The target was a bacterial enzyme, aminopyrimidine aminohydrolase. Its site for the binder was formed mostly by helices, with many aromatic and aliphatic side chains and a scattering of charged ones.

Target sequence: MSFSESAWKAIEPIYKSILEHPFNQELAKGTLAKDRFQFYMKQDSLYLVDFARALAIAASRATNPDDLVLLLDFSKGTIIAERGLHEFYFDFYGIKLDVEKAPGCFTYTNFLISKATHGSYEESLAALLPCFWIYQEVGLHIHKSAGVQNPYQKWIDMYSGEEFQDVVKNAIDLTDRVAKDANNKQLQQMKEAFITSTRLEWMFWDSAYRMENWQPQ

The starting design was a 69-residue minibinder that met this site with two helices.

Starting sequence: MTAEEKEDKVIRATFLFMMVLRFYMFGRAVKARKDSGGGESDDEITKKLAKKMREMVKDQRKKLNEILS

In silico complex, binder last:
Amino acid sequence: MSFSESAWKAIEPIYKSILEHPFNQELAKGTLAKDRFQFYMKQDSLYLVDFARALAIAASRATNPDDLVLLLDFSKGTIIAERGLHEFYFDFYGIKLDVEKAPGCFTYTNFLISKATHGSYEESLAALLPCFWIYQEVGLHIHKSAGVQNPYQKWIDMYSGEEFQDVVKNAIDLTDRVAKDANNKQLQQMKEAFITSTRLEWMFWDSAYRMENWQPQ
Amino acid sequence: MTAEEKEDKVIRATFLFMMVLRFYMFGRAVKARKDSGGGESDDEITKKLAKKMREMVKDQRKKLNEILS
């Protein structure tokens, strides 16, 4: 059993909780309140910058030049996607990005940067993997739930082919390759990082649903 | 459609667009590097990604305007 197969099995109950979360249920049904969605989009913009930063830090620790390039490609792609989000979403709604990270976003981004900086290379990859894999699975679930009346079905179909599958597959394959050289203690640390990152995915959606504020103000 | 129904469609469509844009940008640099055999510079790949991102954004705006019209 590969690391990724074992790790996914371990988080299946958390993944179920993610799919059942009101944010994702209401998003799939088309009933999610506008202010909760705007909160999410502002936090996602802040998250993506630090996710790209964590990827670049992890890349600097790669010993294989091809893996270094792969992680830098992911980091650069993340920044370009964040710029597209900015131009599209903020321009469309006339919204300024005028928020700080909420506690959920803060905890998640600091966890990723901490693992990329202070954890082992293999731990950092395991921490980063749910951002590719869980997000893909949630998106596919929402796509399926939207049915044939989704105005973006042709667009999703056009871009969900081989290129889409290659992204998550490349991230899984990199992590599994590195895991083959890990001892049992290192594998346990990787699994713990993967589980924690998956919990932080849930907390990110939960933070947006509650429009979480810092306390005290 | 009511204004609320239009807004609900826009929210769901925006989330799905964000998913596709994100993964497309992640994967496009890898594919361009494979296709060129490493012949394209990082600057050329970045310019192509940025151009494609702006095209996708333009297409998305058109679709949202159709929903809201």
């Amino acid at each position: 059993m590969s690391f990724s197969e074992s790790a996914w099995k371990a988080i299946e109950p958390i993944y179920k909780s993610i799919l059942e979360h009101p944010f994702n249920q209401e998003l799939a049904k088309g009933t999610l309140a506008k202010d909760r969605f705007q909160f999410y989009m502002k936090q996602d913009s802040l998250y993506l910058v630090d996710f790209a930063r964590a990827l670049a830090i992890a890349a600097s620790r790669a010993t294989n030049p091809d893996d270094l390039v792969l992680l830098l490609d992911f980091s650069k792609g993340t920044i370009i996607a964040e710029r597209g989000l900015h131009e599209f979403y903020f321009d469309f709604y006339g919204i300024k990005l005028d928020v700080e990270k909420a506690p959920g976003c803060f905890t998640y981004t600091n966890f990723l940067i901490s693992k990329a900086t202070h954890g082992s290379y293999e731990e950092s990859l395991a921490a980063l993997l749910p951002c590719f894999w869980i997000y893909q699975e949630v998106g596919l679930h929402i796509h399926k739930s939207a049915g044939v009346q989704n105005p973006y079905q042709k667009w999703i179909d056009m871009y969900s082919g081989e290129e889409f599958q290659d992204v998550v597959k490349n991230a899984i394959d990199l992590t599994d390759r590195v895991a083959k050289d890990a001892n049992n203690k290192q594998l346990q640390q990787m699994k713990e990082a993967f589980i924690t990152s998956t919990r932080l995915e849930w907390m990110f959606w939960d933070s947006a649903y509650r429009m979480e504020n810092w306390q005290p103000q | 459609m009511t204004a609320e129904e239009k807004e609900d469609k826009v929210i769901r469509a925006t989330f799905l667009f964000m998913m596709v844009l994100r993964f497309y940008m992640f994967g496009r640099a890898v594919k361009a590097r494979k296709d060129s055999g490493g012949g394209e510079s990082d600057d050329e790949i970045t310019k192509k990604l940025a151009k494609k991102m702006r095209e996708m954004v333009k297409d998305q705006r058109k679709k949202l305007n159709e929903i809201l019209s």

All structures and binding changes described here were computed, not observed. Each step tested a substitution in the best design so far, called the reference.

## Step 1: Ala29 to glutamate

Engineered into the starting design, glutamate in place of Ala29 was predicted to loosen binding. On helix 1, the alanine had rested against the target's Asp73. The variant could not be placed reliably, so crowding or repulsion between the two carboxylates remained only a possibility.

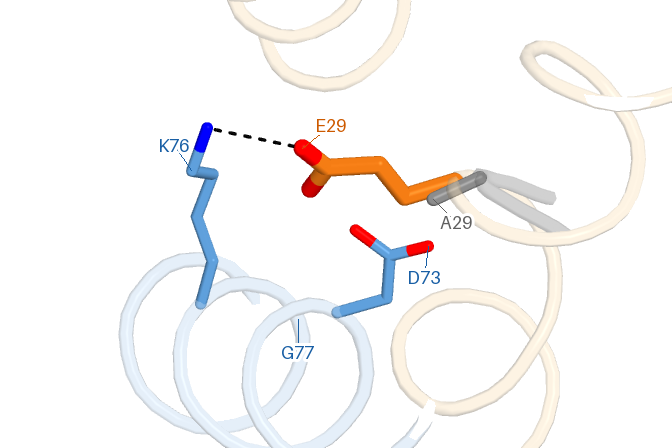
Glutamate (orange) in place of Ala29 (gray), with the target's Asp73, Lys76 and Gly77 in blue. Dashes in these pictures mark polar contacts in a single prediction; the text goes by what most predictions agree on, which may be fewer bonds.

## Step 2: Val57 to histidine

Given histidine in place of Val57, binding was expected to be greatly diminished. The valine, on helix 2, had made a nonpolar contact with the target's Phe88. No dependable structure emerged, but a larger, more polar ring may have fitted poorly there.

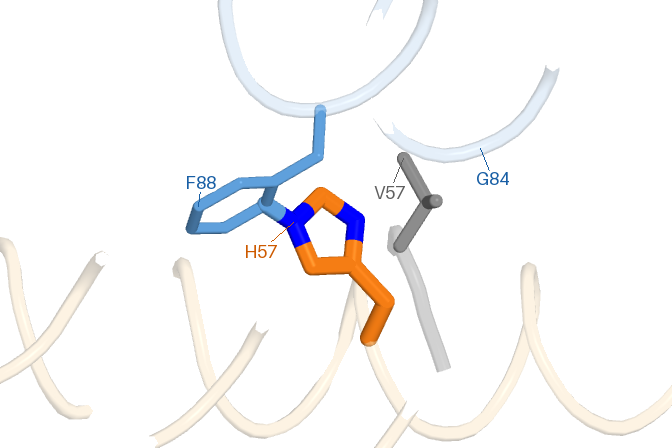
Histidine in place of Val57, with the target's Gly84 and Phe88.

## Step 3: Leu49 to phenylalanine

The variant with phenylalanine in place of Leu49 was computed to bind less tightly than the reference. This helix 2 leucine had lain against the target's Ile80. A rigid ring perhaps matched that branched side chain less well, although the variant's position was uncertain.

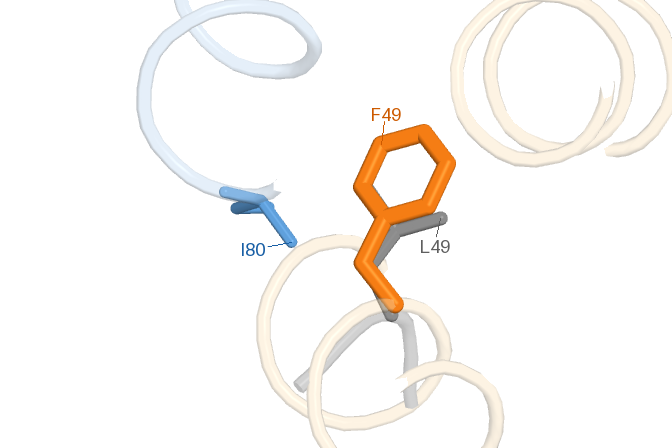
Phenylalanine in place of Leu49, with the target's Ile80.

## Step 4: Ala50 to isoleucine

The binder with isoleucine in place of Ala50 was predicted to outbind the reference, and replaced it. From helix 2, alanine had only grazed the target's Ile80, whereas isoleucine settled against it, probably burying more nonpolar surface. Elsewhere, the binder's Arg54 reached the target's Glu87, while its Lys63 left the target's Tyr152.

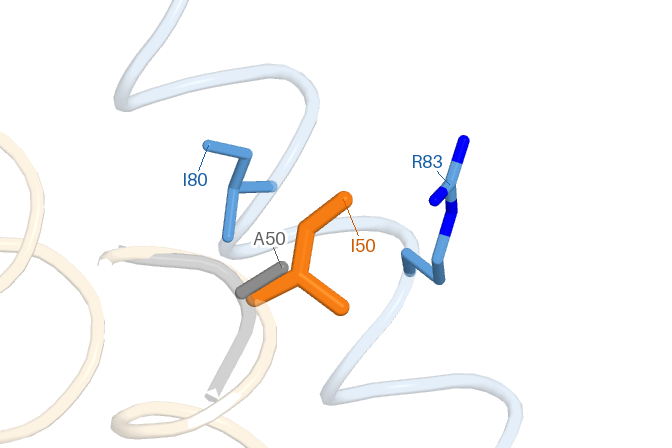
Isoleucine in place of Ala50, with the target's Ile80 and Arg83.

## Step 5: Met53 to leucine

With leucine in place of Met53, the modelled association seemed to deteriorate. Both side chains touched the target's Ile80, Arg83 and Gly84 from helix 2, but the binder's Ile50 and Leu16 lost contact with the target's Ile80 and Ile142, respectively. Branched leucine may have disturbed packing that flexible methionine allowed.

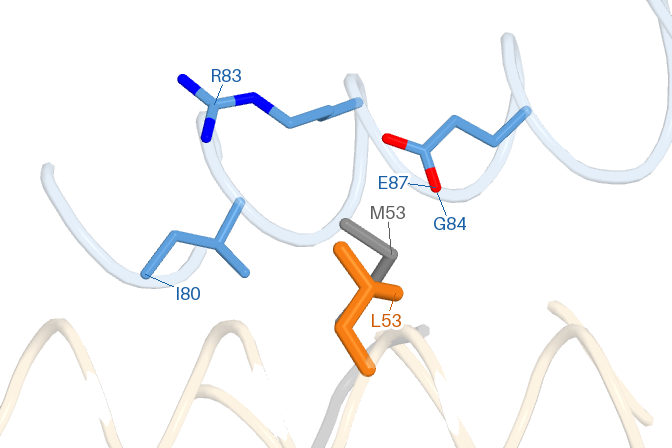
Leucine in place of Met53, with the target's Ile80, Arg83, Gly84 and Glu87.

## Step 6: Arg33 to valine

Introduced into the reference, valine in place of Arg33 loosened predicted binding. The helix 1 arginine had touched the target's Val69 and formed a salt bridge with its Asp73, despite the nearby positive charge of its Lys76. Valine scarcely reached Val69 or Asp73, suggesting that length and charge were useful here.

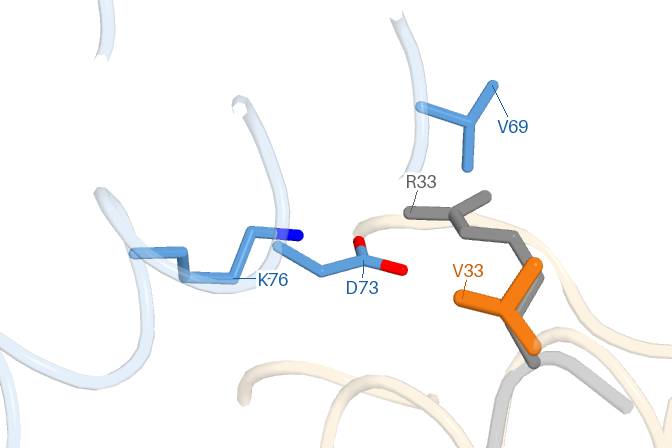
Valine in place of Arg33, with the target's Val69, Asp73 and Lys76.

## Step 7: Ala13 to serine

Given serine in place of Ala13, expected binding was essentially unaltered, and the reference stayed. On helix 1, alanine had touched the target's Tyr152, while serine found no lasting partner. The binder's Val20 picked up Tyr152 instead, possibly compensating, although contacts elsewhere slipped.

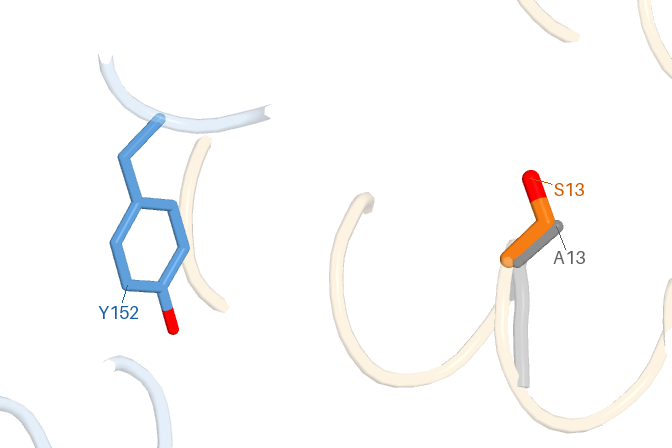
Serine in place of Ala13, with the target's Tyr152.

## Step 8: Arg61 to tyrosine

The variant with tyrosine in place of Arg61 was predicted to bind far less tightly than the reference. From helix 2, arginine had hydrogen-bonded to the backbone of the target's Glu87 and lain along its Phe88 and Phe92. A stiff, neutral ring presumably could not do the same, though no trustworthy structure was available to show this.

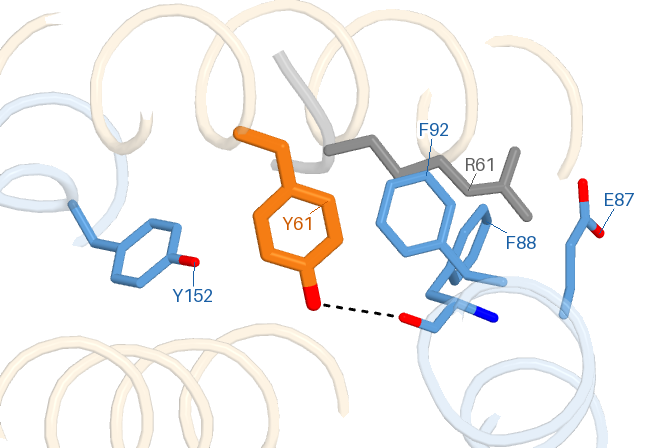
Tyrosine in place of Arg61, with the target's Glu87, Phe88, Phe92 and Tyr152.

## Step 9: Ala29 to lysine

The binder with lysine in place of Ala29 underperformed the reference in the predictions. Lysine kept the contact with the target's Asp73 but also met its positively charged Lys76, and the binder's Asp42 came close to the like-charged Asp73. Since glutamate had also lost ground, this spot seemed to suit a small, neutral residue.

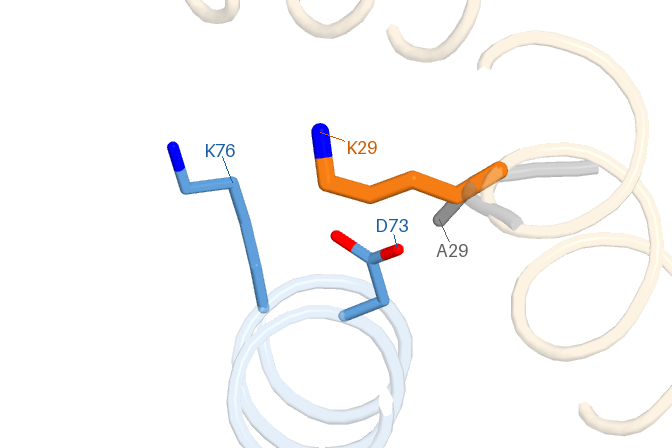
Lysine in place of Ala29, with the target's Asp73 and Lys76.

## Step 10: Val20 to phenylalanine

With phenylalanine in place of Val20, the computed association improved greatly, and this variant became the reference. The helix 1 valine had touched the target's Tyr159, whereas phenylalanine reached its Trp155, Ile156 and Phe164. The ring probably filled a hydrophobic, largely aromatic space that valine had left open. Other contacts formed elsewhere, although the binder's Glu7 lost a salt bridge to the target's Lys34.

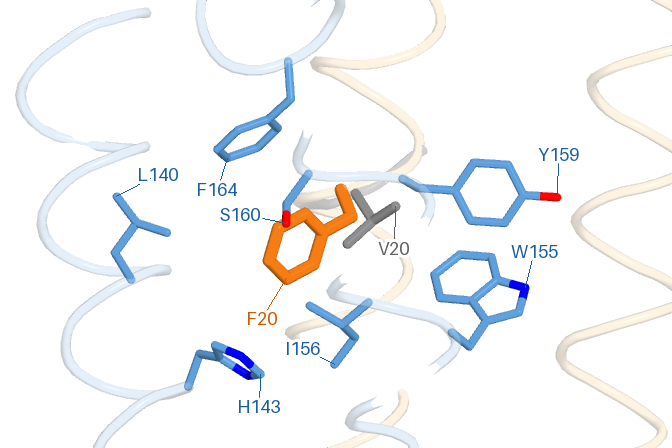
Phenylalanine in place of Val20, with target residues including Trp155, Ile156, Tyr159 and Phe164.

## Step 11: Phe26 to methionine

Built into the reference, methionine in place of Phe26 tightened predicted binding and was carried forward. This helix 1 position kept the target's Phe74, Phe132 and Val167 as partners, but exchanged its Gly77 and Thr78 for Phe51. A flexible chain may have fitted among the target's rings better than another ring did, though packing also shifted elsewhere on the helix.

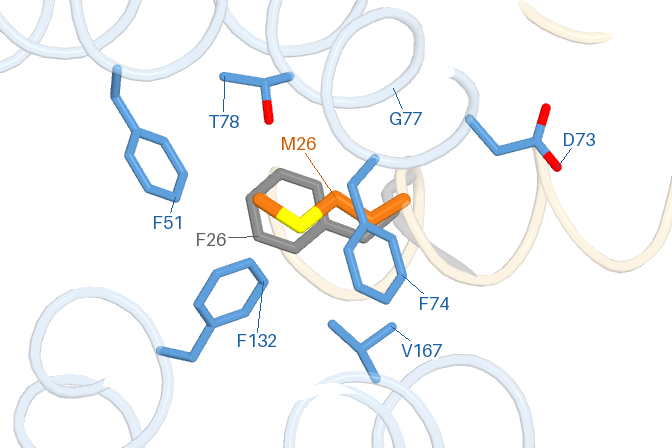
Methionine in place of Phe26, with target residues including Phe51, Phe74, Phe132 and Val167.

## Step 12: Arg61 to lysine

Given lysine in place of Arg61, binding was expected to be about the same, so arginine stayed. In the current reference, arginine formed a salt bridge with the target's Asp91. Lysine preserved it and touched the target's Phe88. Together with the tyrosine result, this suggested a preference for a long, flexible, positive side chain.

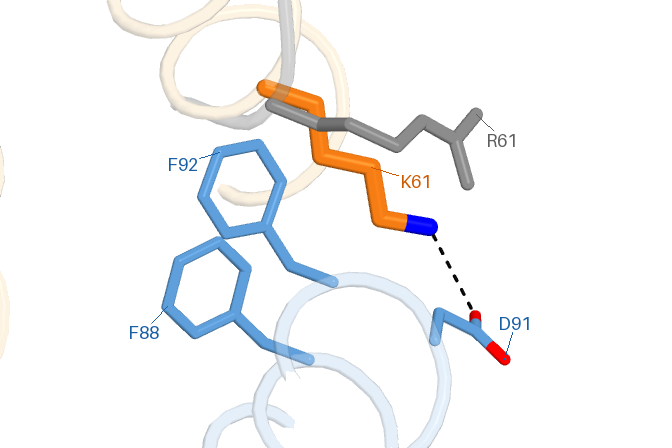
Lysine in place of Arg61, with the target's Phe88, Asp91 and Phe92.

## Step 13: Ala13 to glutamate

The variant with glutamate in place of Ala13 was computed to bind about as tightly as the reference, which was retained. Like serine, glutamate gave up the target's Tyr152 without gaining a stable partner, so this position probably contributed little. The binder's Phe17 and Phe20 also lost some packing, and the contacts did not explain why this was tolerated.

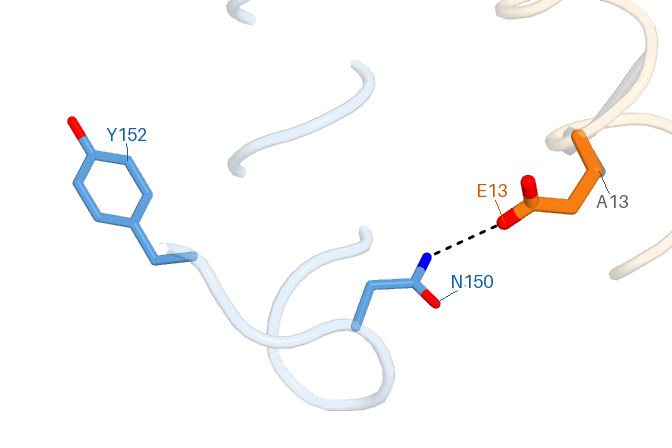
Glutamate in place of Ala13, with the target's Asn150 and Tyr152.

## Step 14: Met53 to phenylalanine

The binder with phenylalanine in place of Met53 fell far short of the reference in predicted binding. The ring kept the target's Ile80, Arg83 and Gly84 and added its Glu87, so contacts alone did not explain the loss. Like leucine, it may have lacked methionine's slender, adaptable shape.

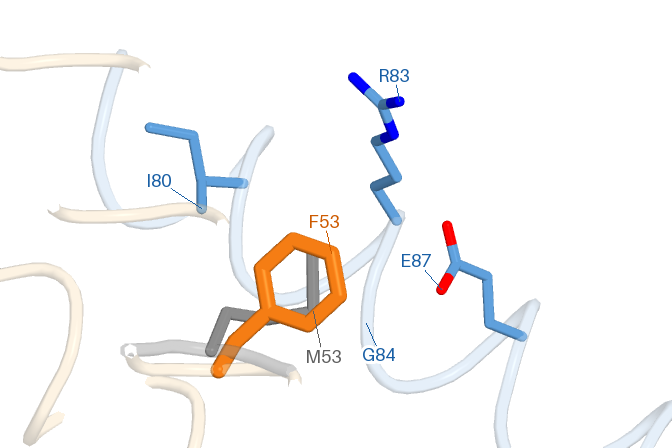
Phenylalanine in place of Met53, with the target's Ile80, Arg83, Gly84 and Glu87.

## Step 15: Arg28 to alanine

With alanine in place of Arg28, the modelled association seemed to hold, and the reference was kept. The helix 1 arginine had formed a salt bridge with the target's Glu163, which alanine hardly reached. That bridge may have been worth little, or its loss was offset as the binder's Arg33 moved away from the target's like-charged Lys76.

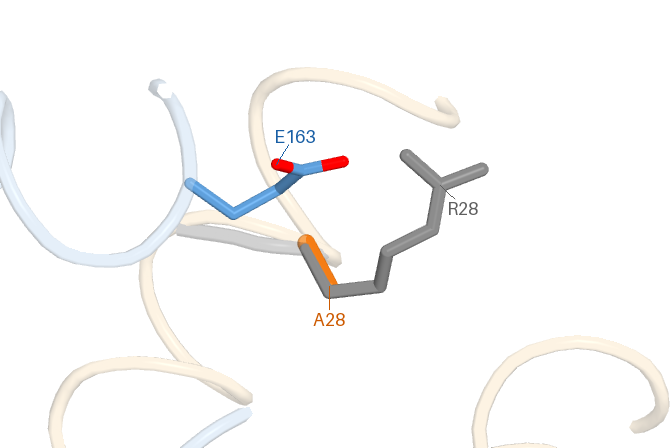
Alanine in place of Arg28, with the target's Glu163.

## What the predictions favored

The best design came from step 11 and carried isoleucine in place of Ala50, phenylalanine in place of Val20 and methionine in place of Phe26. Its predicted binding was far better than that of the starting design.

Final sequence: MTAEEKEDKVIRATFLFMMFLRFYMMGRAVKARKDSGGGESDDEITKKLIKKMREMVKDQRKKLNEILS

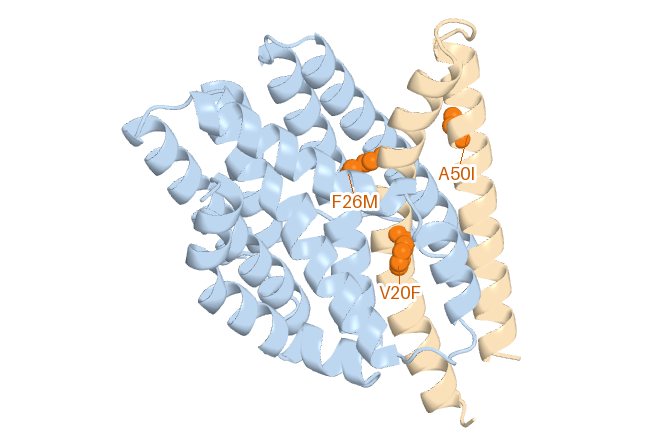
The final complex, with the target pale blue, the binder pale orange and the side chains that differ from the start as orange spheres.

On helix 1, the predictions favored an aromatic ring at position 20, against the target's Trp155 and Phe164, and a flexible nonpolar chain at 26. They also favored a small, neutral residue at 29 and arginine at 33, both beside the target's Asp73. The binder's Phe15, Met18, Met19 and Phe23 packed broadly, and its Arg22 paired with the target's Asp44, but these were never varied.

On helix 2, they favored aliphatic residues at 49 and 50 around the target's Ile80, methionine at 53, compact valine at 57, and arginine or lysine at 61. Positions 13 and 28 tolerated the substitutions tried. The changes to avoid were a long charged side chain at 29, valine at 33, leucine at 53, and the rings tested at 49, 53, 57 and 61.